User: The target is pilin from Acinetobacter johnsonii.

Target sequence: MNYVARSQVASVLVELDGARAPYELVVSGNLANNTFTIENMGLPSVGSQHCTYIVYEPVAGASLPALECQLRNVVAILADESIFLDRQENGVWKCRTSLGISKQLKPKDCI

Starting nanobody, numbered sequentially along the chain: QVQLQESGGGLVQAGGSLRLSCAASGNTFSRYTMGWYRQAPGKEREFVAAIRRSGNTLYADSVKGRFTISRDNAKNTVYLQMNSLKPEDTAVYYCASSYGAYWGQGTQVTVSS

This is the structural model for those sequences.
């Protein structure tokens, strides 16, 4: 069992969840800069302990993904993998793990 | 958007081989883990194989030693070489990309005994 890996994934998901509200502000045009940047998401542009961040703008009303953490400084079974937040056309957010993250390591609500 | 197009499925005798291909559109193919899933009638879609950007590969236990995943980043294509096929390998095979929540239409593989 690799509960360190699950803890690392959960921690990253908390980081990305904090960026949902700023993302919504850019979508609605309620941010002065109004661009889809790491800075506008309230995230450190140099990354965090476990993330290199990427922010995506919507395409045809959906952001699949909207936010990405490229995992770093993680256990080997997570190396080269990513955690995503997707924002659907209807404004519903879903988390998603990249394909190399096994089912046992996924957070309960991630697909 | 990313589009995935599977090909190479068909009907084959047990013990035979097939090679599946998946062409991906888009310019982010090489940065992400690509993979194959399969779904037999009445069953949930299951993981088959994945290949990371490093070239590191992952396989379901049921296919280890028989299937080989590879990628050609210049062609934005991932391959699944399937050898020593068994009737239980019969399924629709789907290509998947970690970049987006997209699946192809799938390609049918049928292994007769």

Every structure here, and every gain, loss or tie, is a computed estimate rather than a measurement.

The first candidate is T33R + A96Y + Y99W. The binder's Thr33 in CDR1 hydrogen-bonds to target Glu81 and, like Ala96 in CDR3, packs on target Leu99. Its Tyr99 rests on target Tyr56 and Pro65. What happens?

Advisor: The modelled interface deteriorates sharply, with no reliable pose. All three side chains grow, so crowding is plausible, but no single edit can be blamed.

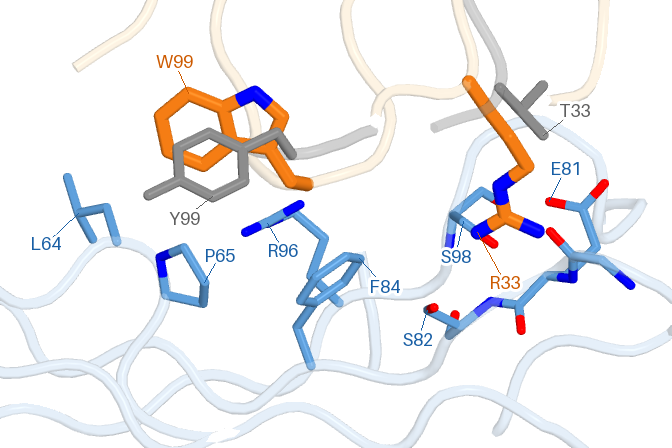
T33R and Y99W overlaid on the earlier pose near target Pro65, Glu81 and Phe84, with old side chains gray, new ones orange and target residues blue. The close-ups each come from a single predicted structure, whose polar contacts are dashed; the text counts only contacts that most of the models share.

User: What about N56V + Y99F + A101P? The binder's Asn56 in CDR2 has no steady contact, Tyr99 lies on target Tyr56 and Pro65, and Ala101 grazes target Arg96.

Advisor: The modelled interface improves, and this becomes the current lead. Phe99 keeps the packing and adds a backbone hydrogen bond to target Arg96, Pro101 packs on target Leu64 and Arg96, and Val56 makes no steady contact. The binder's Arg52 and Tyr102 gain hydrogen bonds to the backbone of target Ala76 and Leu64, respectively. A less polar, stiffer CDR3 may suit this largely hydrophobic patch, though the edits share the credit.

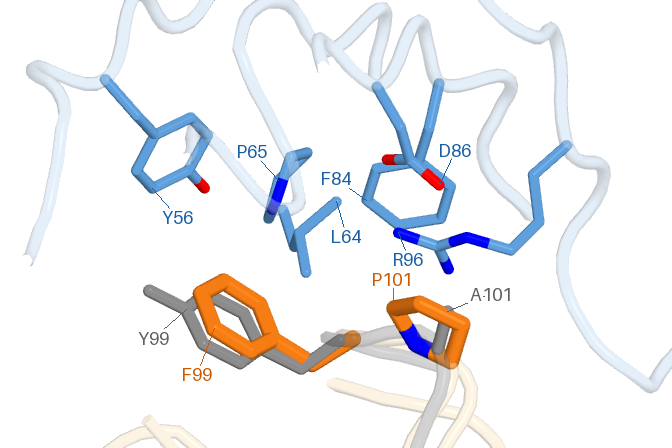
Y99F and A101P beside target Tyr56, Leu64, Pro65 and Arg96.

User: And R53D + F99A + P101R? The binder's Arg53 in CDR2 lies against target Asp80, while Phe99 and Pro101 cover the patch just described.

Advisor: It deteriorates badly, and no dependable pose emerges. Like charges may repel, binder Asp53 against target Asp80 and binder Arg101 against target Arg96, and alanine offers little packing surface.

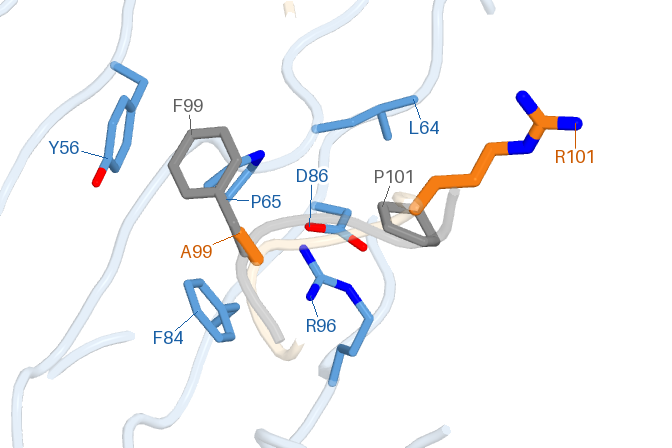
P101R and F99A overlaid on the earlier pose near target Tyr56, Leu64, Pro65 and Arg96.

User: Next is T33V + L58I + S98N. The binder's Thr33 bonds to target Glu81, and Leu58 in CDR2 touches target Gly100. Binder Ser98 packs on target Ser98 and hydrogen-bonds to target Arg96 and Leu99.

Advisor: The modelled interface deteriorates severely, leaving the pose uncertain. Valine has threonine's shape without the hydroxyl, and asparagine may be too large for the serine's place. Either could contribute, as could the isoleucine.

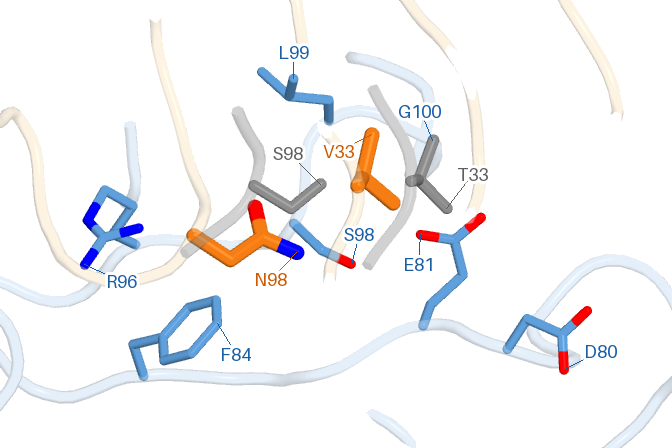
S98N and T33V near target Glu81, Arg96, Ser98 and Leu99.

User: How does R52P + R53N fare? The binder's Arg52 forms a salt bridge with target Glu81 and bonds to the backbone of target Ala76, Ile77 and Gly100. Arg53 sits on target Asp80.

Advisor: There is a large deterioration, and the binder cannot be placed with confidence. CDR2 loses both positive charges facing an acidic target loop, which probably matters, and proline may also distort the backbone.

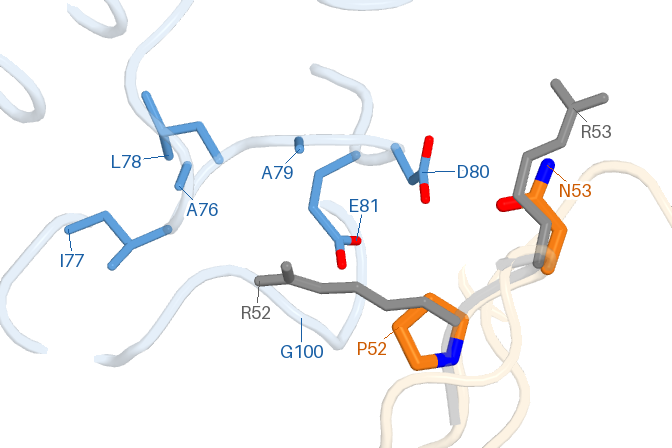
R52P and R53N overlaid on the earlier pose near target Ile77, Asp80 and Glu81.

User: What does M34F do? The binder's Met34 in CDR1 only brushes target Leu99.

Advisor: The modelled interface deteriorates greatly, with no convincing pose. So faint a contact does not explain it. This side chain usually points into a nanobody's core, where a rigid ring might displace the neighbouring loops.

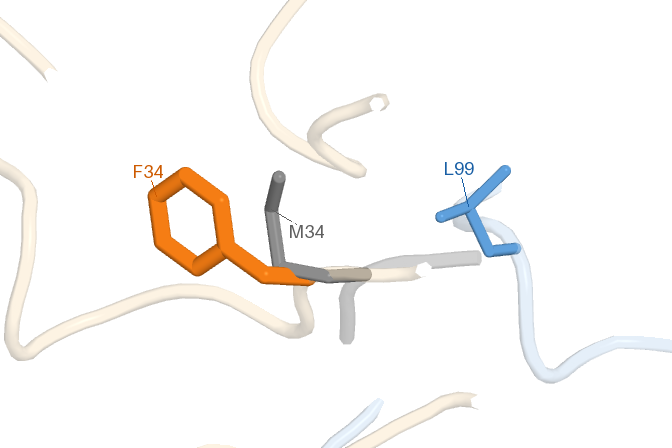
M34F near target Leu99.

User: Consider F99S + G100V in CDR3. The binder's Phe99 packs on target Tyr56 and Pro65, and its Gly100 skims target Leu64 and Arg96.

Advisor: A steep deterioration follows, and the pose is unresolved. Small, polar serine is probably a poor cover for a hydrophobic patch, although the valine's share cannot be separated.

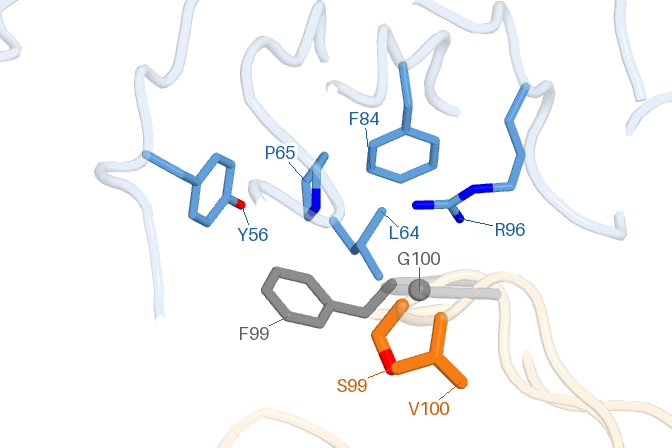
F99S and G100V near target Tyr56, Leu64, Pro65 and Arg96.

User: What about R52K + R53S + F99Y? The binder's two arginines face target Asp80 and Glu81, and Phe99 sits on target Tyr56 and Pro65.

Advisor: The modelled interface deteriorates markedly. Lys52 keeps the salt bridge to target Glu81 and the bonds to the backbone of target Ile77 and Gly100. However, Ser53 hardly reaches target Asp80, Tyr99 has no steady contact, and Pro101 leaves target Leu64. The loosening around positions 53 and 99 may account for the loss.

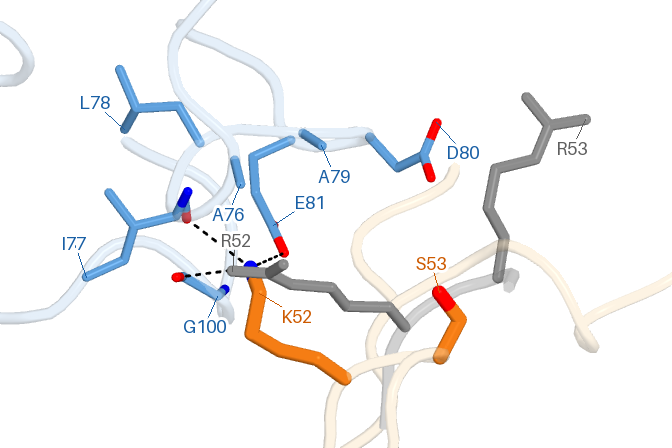
R52K and R53S near target Ile77, Asp80, Glu81 and Gly100.

User: And G35P? The binder's Gly35, at the end of CDR1, is in marginal contact with target Leu99.

Advisor: It deteriorates heavily, with no trustworthy pose. Proline restricts the backbone and lacks an amide hydrogen, so it may disrupt the binder strand beside target Leu99.

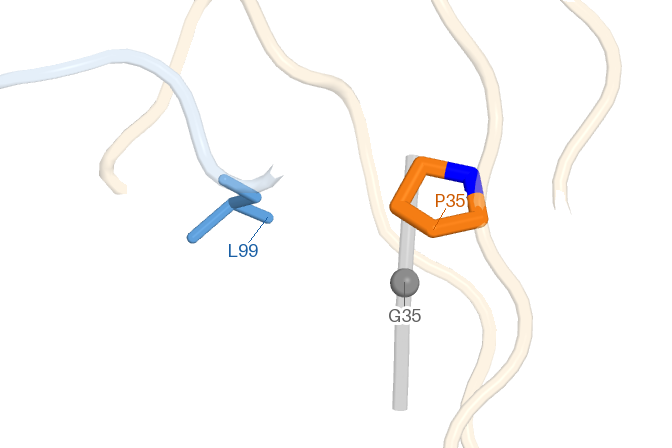
G35P near target Leu99.

User: Next comes L58N + P101I. The binder's Leu58 packs on target Gly100, and Pro101 on target Leu64 and Arg96.

Advisor: The deterioration is large, and the model settles on no clear pose. Asparagine makes a nonpolar contact polar, while isoleucine gives up proline's hold on the loop's shape. Either might be responsible.

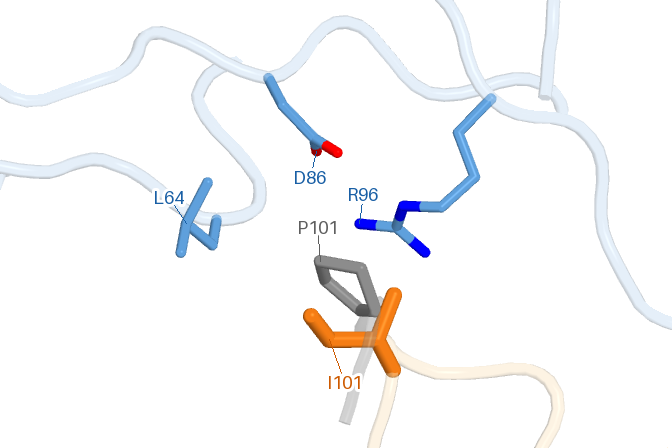
P101I near target Leu64, Asp86 and Arg96.

User: How about Y32M + T33I + R52Y? The binder's Tyr32 in CDR1 hydrogen-bonds to target Tyr56 and Glu68 and packs on target Phe84. Thr33 and Arg52 both engage target Glu81.

Advisor: The modelled interface deteriorates drastically, and no firm pose remains. Two hydroxyls and a positive charge that partner the target's glutamates disappear together, which is the likely cause.

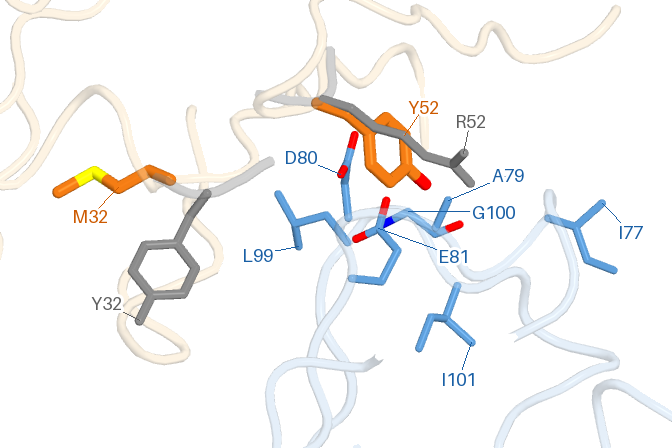
R52Y and Y32M overlaid on the earlier pose, with target Ile77, Asp80, Glu81 and Leu99.

User: What of T33A alone? The binder's Thr33 bonds to target Glu81 while packing on target Leu99.

Advisor: It deteriorates by a wide margin. Ala33 only grazes target Leu99 and Gly100. The effect spreads to CDR2, where Arg52 loses contact with target Ala76 and Asp80, and Ser54 loses its bond to target Asp80. Threonine seems to seat this region by offering both a hydroxyl and a small nonpolar surface, consistent with the earlier candidates that replace it.

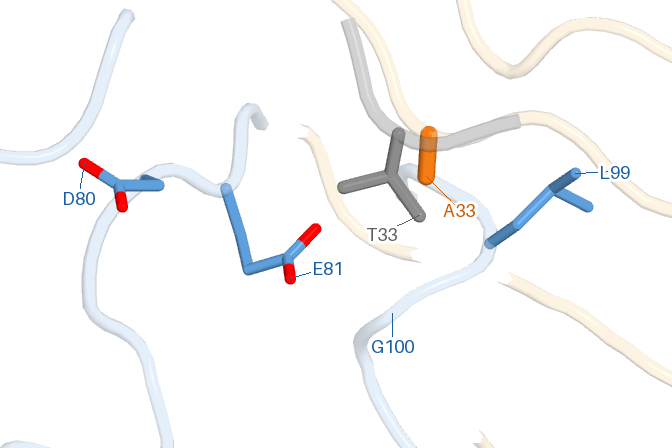
T33A near target Asp80, Glu81, Leu99 and Gly100.

User: And F99Y alone? The binder's Phe99 packs on target Tyr56 and Pro65, with its backbone bonded to target Arg96.

Advisor: The modelled interface deteriorates strongly. Tyr99 retains all those contacts, and Arg52 even gains a bond to the backbone of target Ala79, so the contacts do not explain the result. Burying the extra hydroxyl may be costly. This reversal suggests that Y99F contributes to the earlier gain.

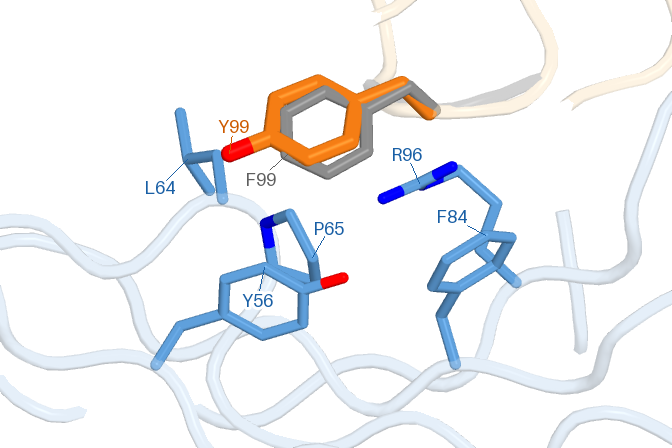
F99Y near target Tyr56, Pro65, Phe84 and Arg96.

User: What happens with Y32T? The binder's Tyr32 reaches target Tyr56, Glu68 and Phe84.

Advisor: A major deterioration results. Thr32 has no lasting contact, and new bonds from Arg52 and Arg53 to the backbone of target Ala79 and Asp80 do not compensate. Threonine keeps a hydroxyl but apparently lacks the reach and ring surface needed on these target strands.

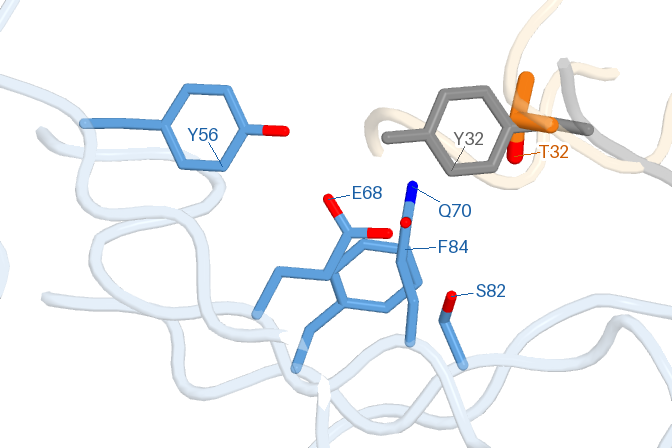
Y32T near target Tyr56, Glu68 and Phe84.

User: Take A96L + F99L + G100E. The binder's Ala96 packs on target Leu99, Phe99 on target Tyr56 and Pro65, and Gly100 lightly touches target Leu64 and Arg96.

Advisor: The modelled interface is essentially unchanged, so the current lead stays. Binder Leu96 still packs on target Leu99. Binder Leu99 keeps target Pro65 and the bond to Arg96 but loses Tyr56, and Glu100 only brushes target Arg96. Arg52 gains a bond to target Ala79, while framework Tyr37 loses target Leu99 and Tyr102 loses its bond to target Leu64. A nonaromatic hydrophobic residue seems workable at binder position 99, though gains and losses may be cancelling.

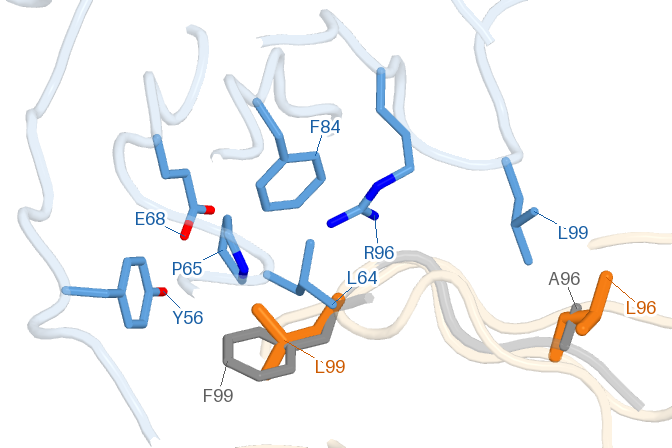
F99L and A96L near target Tyr56, Pro65, Arg96 and Leu99.

User: What about R53D alone? The binder's Arg53 lies against target Asp80.

Advisor: The modelled interface deteriorates sharply and yields no credible pose. Placing one carboxylate beside another probably turns attraction into repulsion. This edit could by itself account for the loss in the earlier candidate containing it.

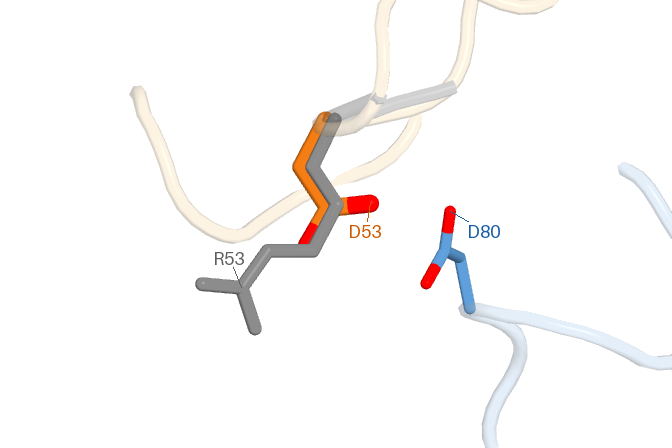
R53D overlaid on the earlier pose beside target Asp80.

User: And R52K alone? The binder's Arg52 pairs with target Glu81, packs on target Asp80 and bonds to the backbone of target Ala76, Ile77 and Gly100.

Advisor: The modelled interface improves, making this the current lead. Lys52 keeps the salt bridge to target Glu81 and bonds to the backbone of target Ile77 and Ala79. The contact with target Asp80 and the bonds to Ala76 and Gly100 go, so the gain may reflect a slimmer cation fitting the loop more easily. The loss with R52K + R53S + F99Y therefore probably comes from the other edits.

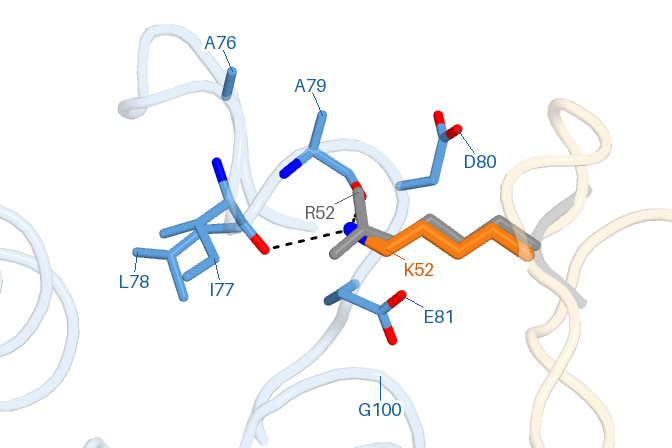
R52K near target Ile77, Ala79, Asp80 and Glu81.

User: How does G100T + Y102R fare? In CDR3, the binder's Gly100 skims target Leu64 and Arg96, and Tyr102 packs on target Leu64 and bonds to its backbone.

Advisor: Here the modelled interface improves, and the current lead takes both edits. Thr100 makes the same faint contacts, and Arg102 packs on target Leu64 without the hydrogen bond. Lys52 loses its bond to target Ala79 and its packing on Glu81, though the salt bridge survives, and Leu58 leaves target Gly100. These contacts do not account for the gain, and neither edit is isolated.

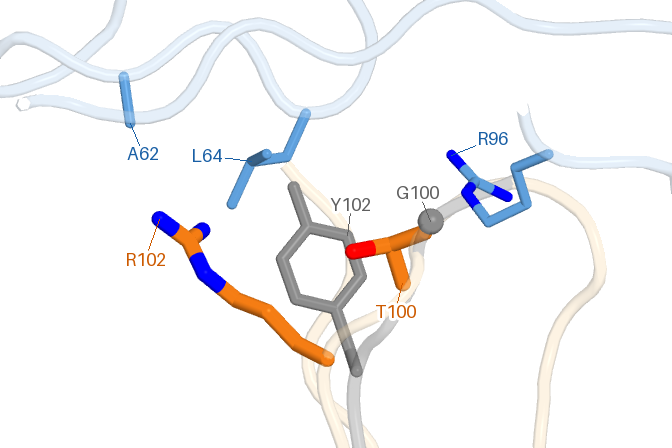
Y102R and G100T near target Ala62, Leu64 and Arg96.

User: Which design is best overall?

Advisor: The current lead, carrying R52K + N56V + Y99F + G100T + A101P + Y102R. Its interface is confidently predicted and greatly improved over the start.

Final sequence: QVQLQESGGGLVQAGGSLRLSCAASGNTFSRYTMGWYRQAPGKEREFVAAIKRSGVTLYADSVKGRFTISRDNAKNTVYLQMNSLKPEDTAVYYCASSFTPRWGQGTQVTVSS

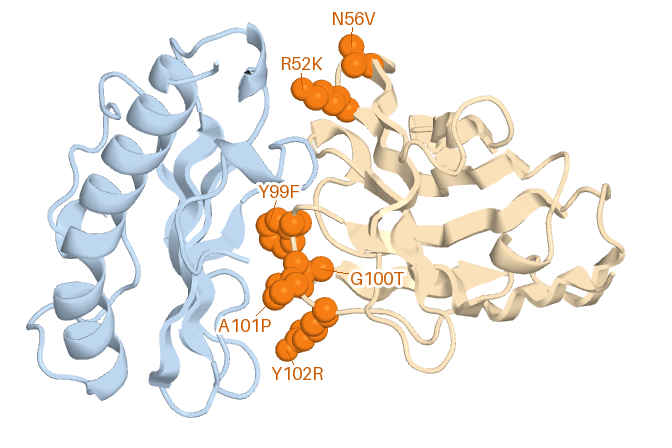
The whole final complex, with the target pale blue, the binder pale orange and side chains that differ from the start as orange spheres.

User: What does this target want from a binder?

Advisor: The predictions favor positive charge in CDR2 facing the target's acidic loop, with Lys52 at target Glu81 and Arg53 at target Asp80. In CDR1 they favor Tyr32, whose ring and hydroxyl reach target Phe84 and Glu68, and Thr33, which links target Glu81 and Leu99.

In CDR3 they favor a hydrophobic side chain at position 99, preferably phenylalanine, over target Tyr56 and Pro65. The best design also has Ser98 bonded to target Arg96 and Leu99, and Pro101 against target Leu64 and Arg96, although neither position is varied alone. Binder positions 100 and 102 appear more permissive.

The predictions argue against an acid at binder position 53, shortening Tyr32 or Thr33, and adding a hydroxyl to Phe99. They also disfavor a ring in place of Met34 or proline in place of Gly35, even though both residues scarcely contact the target.